# Editing an antibody Fv against a dinitrogenase cofactor biosynthesis domain protein

The target is a bacterial protein containing a dinitrogenase iron-molybdenum cofactor biosynthesis domain. All structures and binding effects described here are computed, and none is measured.

Target sequence: MKIAVPLFNERISPHFGRSSRVLVVEVEDGVISRRAVVNVGGEKPFVIARRLVELGVDRLLCGGIQACCKEWLFRQGVSVVDNQMGVADEVLCRMLEAQSERTEGR

Starting Fv: VH: EVQLVQSGAEVKKPGASVKVSCKASGYTFTKYFISWVRQAPGQRLEWMGYILPKSGYTKYNEKFTGRVTITRDTSASTAYMELSSLRSEDTAVYYCARSLPSRRVFYAGILAYWGQGTLVTVSS VL: DIQMTQSPSSLSASVGDRVTITCRASQDIVSFLNWYQQKPGKAPKLLLYYTNRLQSGVPSRFSGSGSGTDYTLTISSLQPEDFATYFCQQYFDVGLTFGGGTKVEIK

The predicted pose of the binder on its target:
Amino acid sequence: MKIAVPLFNERISPHFGRSSRVLVVEVEDGVISRRAVVNVGGEKPFVIARRLVELGVDRLLCGGIQACCKEWLFRQGVSVVDNQMGVADEVLCRMLEAQSERTEGR
Amino acid sequence: EVQLVQSGAEVKKPGASVKVSCKASGYTFTKYFISWVRQAPGQRLEWMGYILPKSGYTKYNEKFTGRVTITRDTSASTAYMELSSLRSEDTAVYYCARSLPSRRVFYAGILAYWGQGTLVTVSS
Amino acid sequence: DIQMTQSPSSLSASVGDRVTITCRASQDIVSFLNWYQQKPGKAPKLLLYYTNRLQSGVPSRFSGSGSGTDYTLTISSLQPEDFATYFCQQYFDVGLTFGGGTKVEIK
């Protein structure tokens, strides 16, 4: 599973389309197996969204996002978790821990 | 308290193999990554690979591809590292290390708890 | 591989001095950086993780800062037990890499 997190410094960007850097992580068996930074500075929001789809992103973890971008990403099979705030690593980690707890509850 | 106790020092000839054990206690063995890291005399630390004991999932440093095997025995709460085709430059202290003890168990790269180290000497 | 370059390789300091050690990564590591202390014949000890988060049991005189490619470890008032070698380590990549170390000596 590939998760994208638009950044402002170390934090989730308040606005999807205003981010210059996107953290992309690959998750394998509940483990982050790969990380990359994608530079998107100066790109329009829809261009950023297209790049995420081309990269094979399954989930977008973001702050505010325009409804048109959110709907377009949904139609491309991207799960959008919006209105998030905080340190990107902490929010991502918390999400992964919640998934792991459901699996362990078996 | 978290403890990682490693097997004792070993002396090996070139071409041989070595298997170092790392017995864990004080926590749920299956939930946390164990990494293997070595340090040759006067050199920097070098990561060899890790294992998640629950699944047996491993990742290796490509520098060691084909020579390193990391395994575990969950019933014994013990991880193992085997290095084959030993060379003199493999002389080092080998450490096992466990990830951070928080609920953030998915970060294999924060090495919070370390074994005491195992000196492996490779000489003719 | 992400290369980690530490500076200086060694330094001499007195008890009570402020000590600053730097670490530079060959690429943006997004604050995924740890600091370790190692004394001769001992395993490394984790001091800080994620740039500036203090590990349990580590004195508050240790602090970290930085972003992108450039990171620092600061010891605000050096104590006798702080004479050791210090390593940075990135975990942005699955392939962990360590800096060459900075030896802090008493003088």
């Amino acid at each position: 599973m590939k998760i994208a997190v638009p950044l402002f410094n170390e934090r989730i960007s308040p606005h999807f389309g205003r981010s210059s850097r996107v953290l992309v992580v690959e998750v394998e068996d509940g483990v982050i197996s790969r990380r990359a930074v994608v530079n998107v500075g100066g790109e329009k929001p829809f261009v950023i969204a297209r790049r995420l789809v081309e990269l094979g992103v399954d989930r977008l973890l973001c702050g505010g996002i325009q409804a048109c971008c959110k709907e377009w990403l949904f139609r491309q099979g991207v799960s959008v978790v919006d209105n998030q705030m905080g340190v990107a690593d902490e929010v991502l980690c918390r999400m992964l821990e919640a998934q792991s707890e459901r699996t362990e509850g078996r | 308290e978290v403890q990682l106790v490693q097997s004792g020092a070993e002396v090996k000839k070139p071409g041989a193999s070595v298997k170092v054990s790392c017995k864990a206690s004080g926590y749920t063995f299956t939930k946390y990554f164990i990494s293997w890291v070595r340090q040759a005399p006067g050199q920097r630390l070098e990561w060899m690979g890790y294992i998640l004991p629950k699944s047996g999932y491993t990742k290796y440093n490509e520098k060691f591809t084909g020579r390193v095997t990391i395994t575990r025995d969950t019933s014994a709460s013990t991880a193992y590292m085997e290095l084959s085709s030993l060379r003199s430059e493999d002389t080092a202290v080998y450490y096992c290390a466990r990830s951070l003890p928080s609920r953030r168990v998915f970060y294999a790269g924060i090495l919070a708890y370390w074994g005491q180290g195992t000196l492996v000497t490779v000489s003719s | 591989d992400i290369q980690m370059t530490q500076s200086p390789s060694s330094l001499s300091a007195s008890v009570g001095d402020r000590v600053t050690i730097t670490c530079r990564a060959s690429q943006d590591i997004v604050s995924f950086l740890n600091w370790y202390q190692q004394k001769p014949g001992k395993a490394p000890k984790l001091l800080l993780y994620y740039t500036n988060r203090l590990q349990s049991g580590v004195p508050s005189r240790f602090s970290g800062s930085g972003s992108g490619t450039d990171y620092t470890l600061t010891i605000s008032s050096l104590q006798p037990e702080d004479f050791a070698t210090y390593f940075c380590q990135q975990y942005f990549d699955v392939g962990l890499t360590f800096g060459g170390g900075t030896k802090v000596e008493i003088k």

HC and LC mark the antibody's heavy and light chains, and residues without a prefix belong to the target. Numbering is sequential along each chain.

In the starting pose, CDR-H3 lies against a target helix and a neighbouring strand. HC F106 touches G30, L96 and E97, while HC Y107 rests on I32, R35 and C93 and hydrogen-bonds to D89. LC F32 lies against R35 and D89, LC Y50 against V87 and D89, and LC F92 over L23 and R35 to V37. Salt bridges join LC D28 to R21 and LC R53 to E90.

Each mutant is built on, and compared with, the best design so far, called the reference.

## 1. HC Y107K

HC Y107K ranks far lower than the starting design. The CDR-H3 tyrosine contacts I32, R35, D89 and C93, whereas the lysine mutant has no reliable placement. Lysine could pair with D89, but it lacks the ring's broad surface and may be repelled by R35.

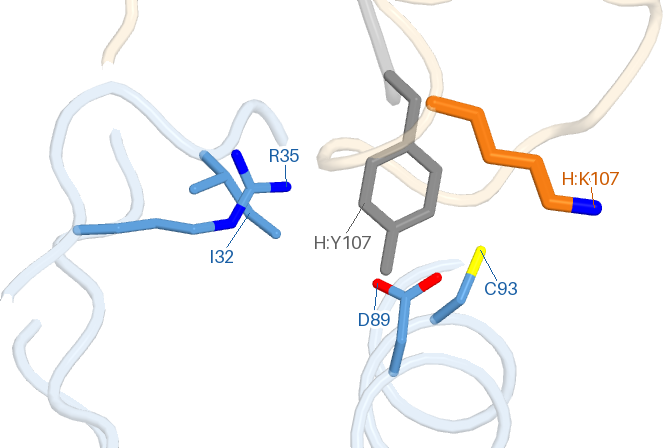
HC Y107K laid onto the reference pose near I32, R35, D89 and C93, with the old side chain gray, the new one orange and target residues blue. Here and below, any dashes link polar atoms that lie close in one sampled model; the text follows the consensus of the predictions, so the two can differ.

## 2. LC S31G

LC S31G improves the modelled interface and becomes the reference. The CDR-L1 serine's hydrogen bond to E10 disappears, and glycine makes no lasting contact, but neighbouring LC V30 now meets L7. Glycine may let the loop settle into this hydrophobic contact.

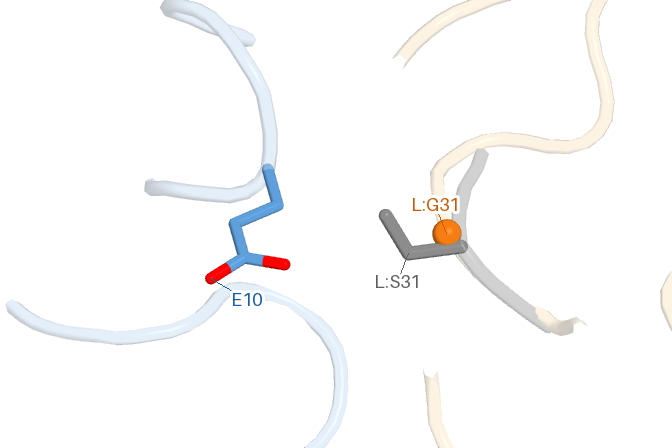
LC S31G beside E10.

## 3. HC F106G

HC F106G is a much poorer predicted binder. In the reference, this CDR-H3 ring sits against G30 and the helix residues C93, L96 and E97. Without it, the model finds no dependable pose, suggesting that this arrangement of the loop relies on the ring.

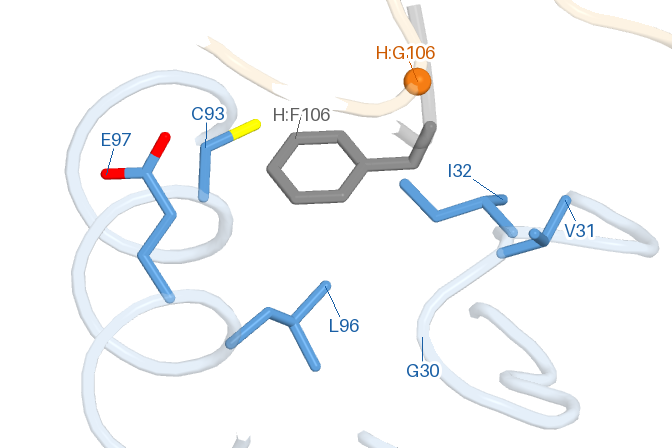
HC F106G laid onto the reference pose near G30, V31, I32, C93, L96 and E97.

## 4. LC Y50K/F92L

LC Y50K/F92L is predicted to be severely damaging. LC Y50 in CDR-L2 covers V87 and D89, while LC F92 in CDR-L3 covers L23, R35, A36 and V37 and makes a backbone hydrogen bond to R35. Docking becomes uncertain with both rings gone, and the blame cannot be divided between the edits.

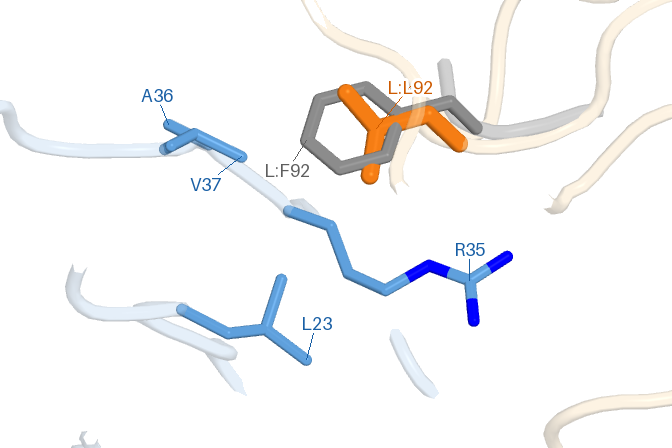
LC F92L near L23, R35, A36 and V37.

## 5. HC Y107G with LC V30A

With HC Y107G and LC V30A, the modelled interface deteriorates sharply. Glycine loses the tyrosine's contacts with D89 and C93, and alanine only grazes the area around L7. HC R104 and HC F106 also leave E97, despite new contacts elsewhere with L92 and L23. Both edits remove packing surface, so either could be responsible.

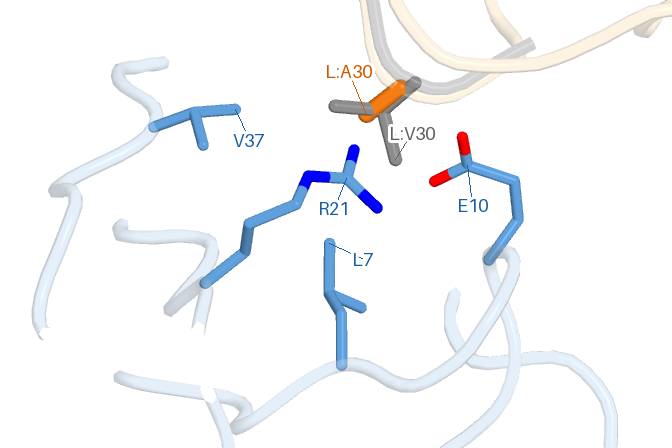
LC V30A near L7, E10, R21 and V37.

## 6. LC Y50T

LC Y50T ranks far below the reference. The tyrosine lies on V87 and D89, but the threonine mutant cannot be placed reliably. Threonine keeps a hydroxyl, yet is probably too short to cover that surface.

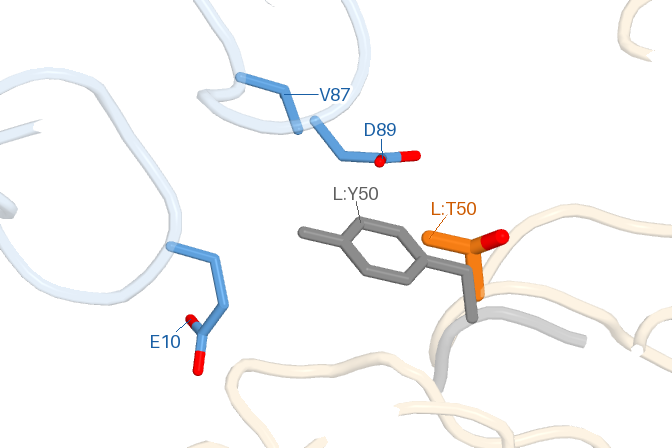
LC Y50T near E10, V87 and D89.

## 7. LC Y50Q

By the model, LC Y50Q is much less likely to bind. Its pose is also uncertain. Glutamine reaches farther than threonine, but a flexible amide seems a poor substitute for a flat ring against V87 and D89.

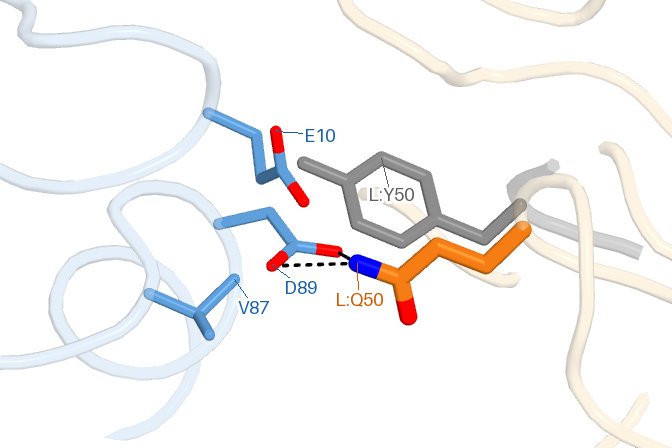
LC Y50Q near E10, V87 and D89.

## 8. HC Y107W

HC Y107W is predicted to be tolerated, ranking about level with the reference, which stays. Tryptophan keeps neither the D89 hydrogen bond nor the C93 contact, and HC F106 slips off L96 and E97. These losses do not explain the level result, though aromatic bulk may matter more here than the hydrogen bond.

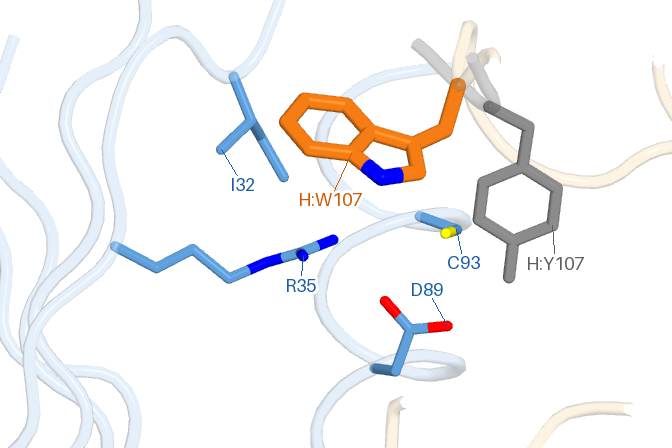
HC Y107W near I32, R35, D89 and C93.

## 9. LC D28K/V30E

LC D28K/V30E ranks far lower. These CDR-L1 positions supply a salt bridge to R21 and a contact with L7, and the mutant has no trustworthy pose. Lysine would bring like charge toward R21, and glutamate would put a charge against a leucine. Either could hurt.

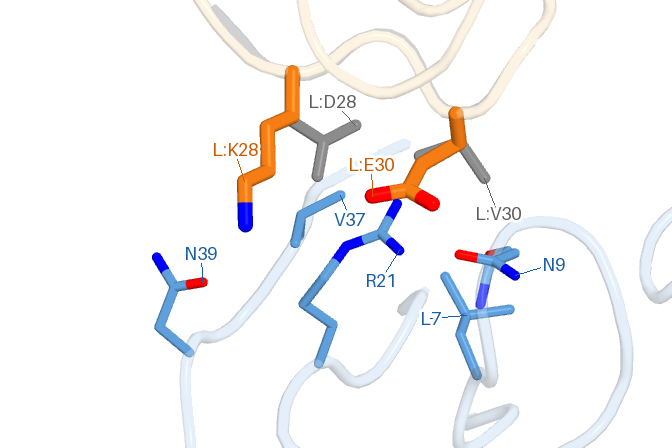
LC D28K/V30E laid onto the reference pose near L7, N9, R21, V37 and N39.

## 10. LC V30F

The modelled interface deteriorates badly with LC V30F. Valine fits against L7, but phenylalanine leaves the docking unresolved. The ring is probably too large for the space, however hydrophobic it is.

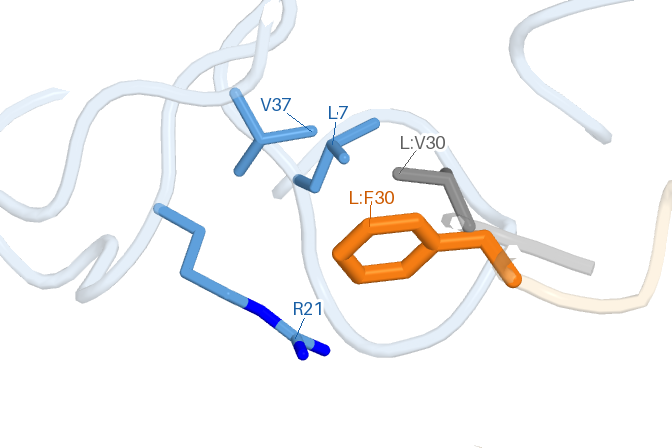
LC V30F near L7, R21 and V37.

## 11. LC F32L

LC F32L is a far poorer predicted binder. The CDR-L1 phenylalanine rests on R35 and D89, and no convincing pose emerges with leucine. An aromatic face can lie against an arginine's flat charged group, which a branched aliphatic side chain does less well.

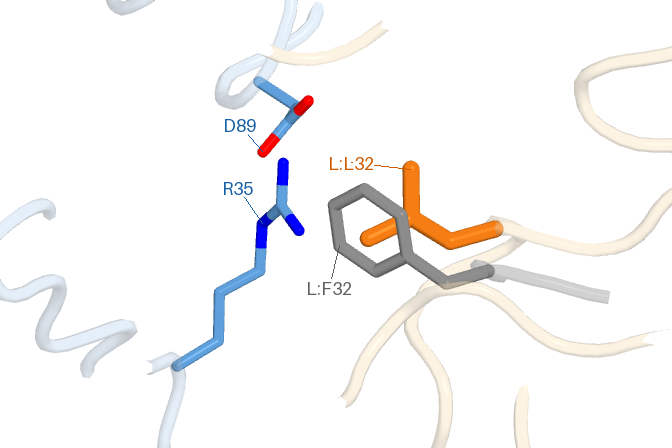
LC F32L beside R35 and D89.

## 12. HC F106I

HC F106I is predicted to be highly damaging. The reference ring spans G30, C93, L96 and E97, while the isoleucine mutant has no secure placement. Together with the glycine result, this suggests that the current pose needs the ring's shape and reach.

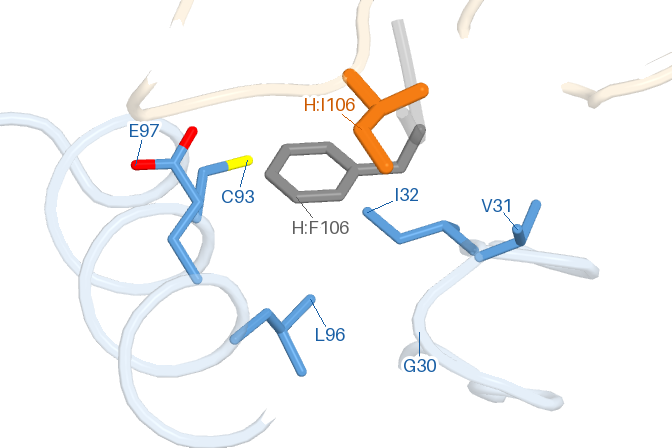
HC F106I near G30, V31, I32, C93, L96 and E97.

## 13. HC I110P

HC I110P ranks far higher and becomes the reference. Neither residue at this CDR-H3 position has a steady contact with the target. Elsewhere in the loop, HC R103 gains a salt bridge to D89, HC F106 forms a backbone-to-backbone hydrogen bond with I32, and HC Y107 picks up I32. HC R104 leaves E97 and HC Y107 leaves C93. Proline restricts the backbone, so it may hold the loop in a more suitable shape.

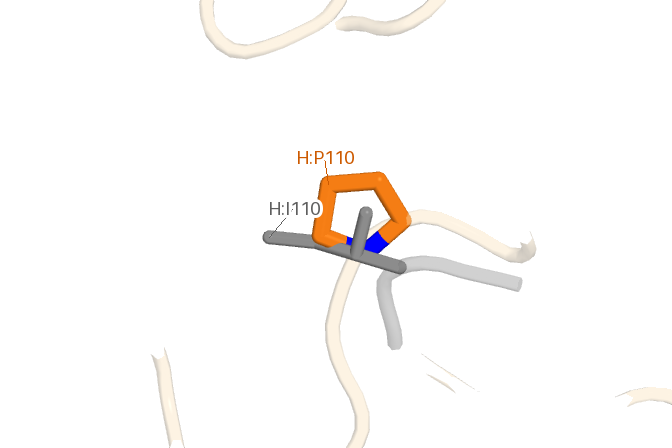
HC I110P, with no target residue close enough to be drawn.

## 14. LC F32N

LC F32N makes binding much less likely in the model. Asparagine trades the ring's packing against R35 and D89 for a hydrogen bond to R35. HC R103 loses its D89 salt bridge, and HC Y107 loses R35 and D89. The ring appears to support these neighbouring contacts too.

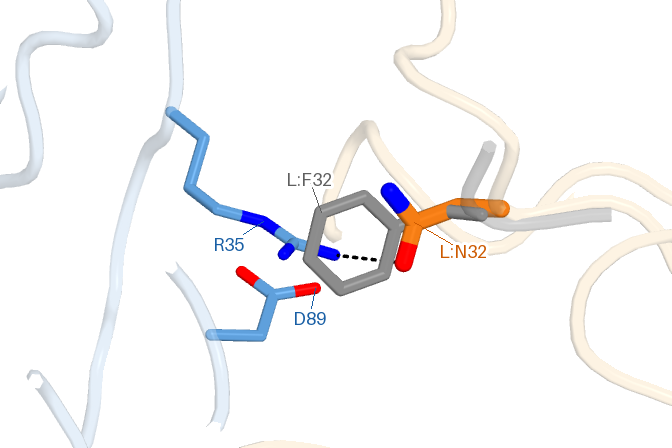
LC F32N beside R35 and D89.

## 15. LC Y50W

LC Y50W ranks far below the reference. The tyrosine now touches E10 and V87, and tryptophan yields no reliable pose. With smaller and larger replacements both faring poorly, this site seems to need tyrosine's particular dimensions.

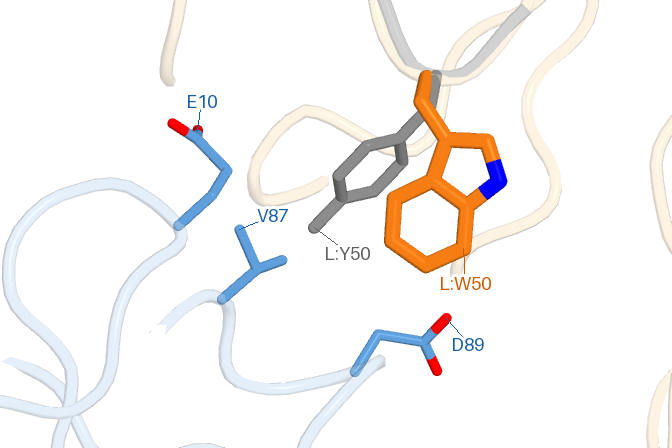
LC Y50W laid onto the reference pose near E10, V87 and D89.

## 16. HC Y57N/F106G

HC Y57N/F106G is predicted to be advantageous and becomes the reference. In CDR-H2, asparagine gives up the tyrosine's contact with V31. HC G106 loses the ring's contacts with C93, L96 and E97 but keeps the backbone hydrogen bond to I32.

The pose shifts. HC R104 gains its own backbone bond to I32 and reaches L96, while HC R103 switches its salt bridge from D89 to E97. HC F33 leaves V31, and HC Y107 leaves I32. The arginines seem to take over the ring's helix contacts. HC F106G alone ranked far lower earlier, so HC P110, HC N57 or both may enable this arrangement. Neither new edit can be credited separately.

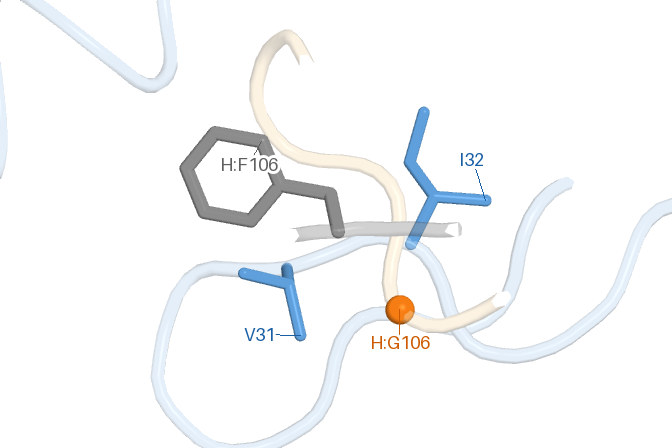
HC F106G near V31 and I32, with the previous binder laid onto the new pose.

## 17. HC Y107D

HC Y107D is a much poorer predicted binder. The tyrosine now touches S33 and hydrogen-bonds to R35, while aspartate forms a salt bridge with R35. HC R104 moves to D89 and C93 and loses its backbone bond to I32, and HC R103 lets go of C93 and E97. The new charge pairs apparently cannot compensate for the lost ring and rearranged loop.

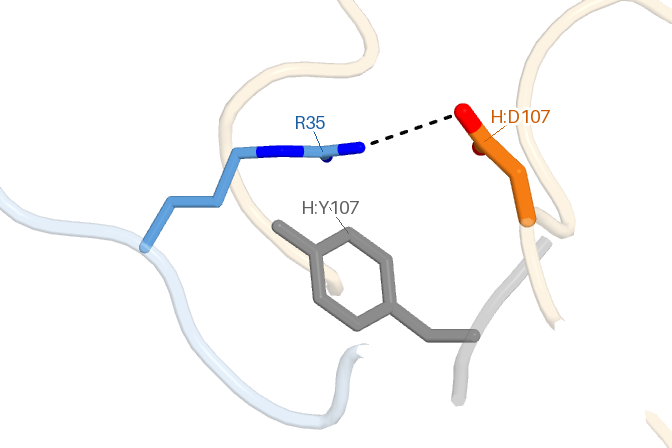
HC Y107D beside R35, with the previous binder laid onto the new pose.

## 18. LC V30L

LC V30L is predicted to be very damaging. Valine nestles against L7 and E10, whereas the leucine mutant cannot be docked with confidence. As with phenylalanine, extra bulk probably does not fit.

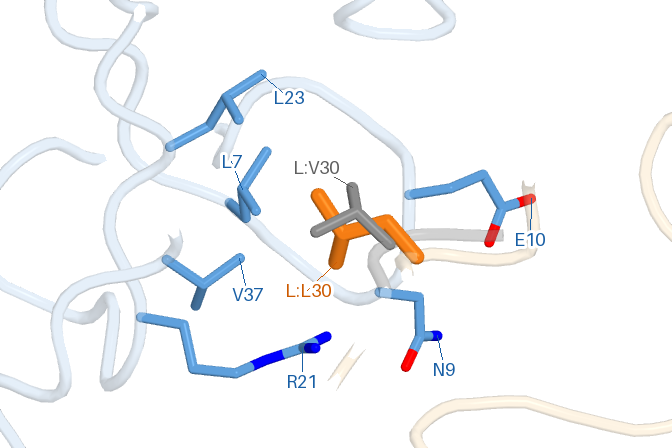
LC V30L near L7, N9, E10, R21, L23 and V37.

## What the predictions favor

The best design is mutant 16, carrying HC Y57N/F106G/I110P and LC S31G. It ranks far higher than the start, and its interface is predicted with confidence.

Final Fv: VH: EVQLVQSGAEVKKPGASVKVSCKASGYTFTKYFISWVRQAPGQRLEWMGYILPKSGNTKYNEKFTGRVTITRDTSASTAYMELSSLRSEDTAVYYCARSLPSRRVGYAGPLAYWGQGTLVTVSS VL: DIQMTQSPSSLSASVGDRVTITCRASQDIVGFLNWYQQKPGKAPKLLLYYTNRLQSGVPSRFSGSGSGTDYTLTISSLQPEDFATYFCQQYFDVGLTFGGGTKVEIK

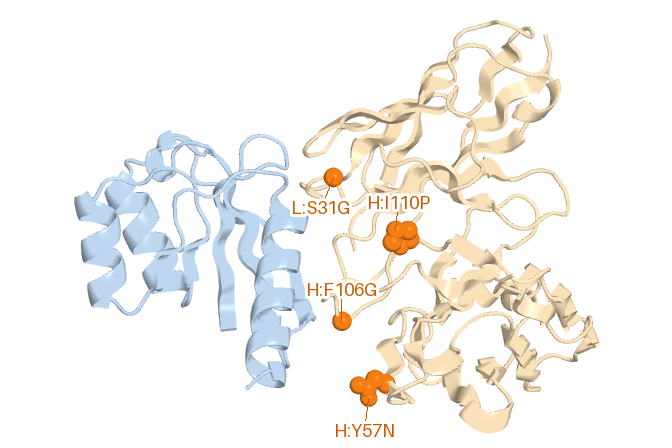
The final complex, with the target pale blue, the binder pale orange and side chains that differ from the start as orange spheres.

On the light chain, the predictions favor closely fitted side chains: phenylalanine at LC 32 against R35 and D89, tyrosine at LC 50 against V87, and compact valine at LC 30 against L7, with glycine beside it at LC 31. LC F92 covers L23 and the R35 to V37 strand, and LC D28 pairs with R21, though neither was edited alone. LC R53 retains its salt bridge to E90.

On the heavy chain, they favor proline at HC 110 and an aromatic residue at HC 107. In the final pose, HC R104 and HC G106 bond to the I32 backbone, while HC R103 and HC R104 cover C93, L96 and E97. Glycine at HC 106 is favored only in the company of HC P110 and HC N57.

The changes to avoid, by the model, are enlarging LC V30, replacing LC Y50, trading the LC F32 ring for leucine or asparagine, and putting a charge at HC 107. A new hydrogen bond or salt bridge does not make up for the lost ring at LC 32 or HC 107.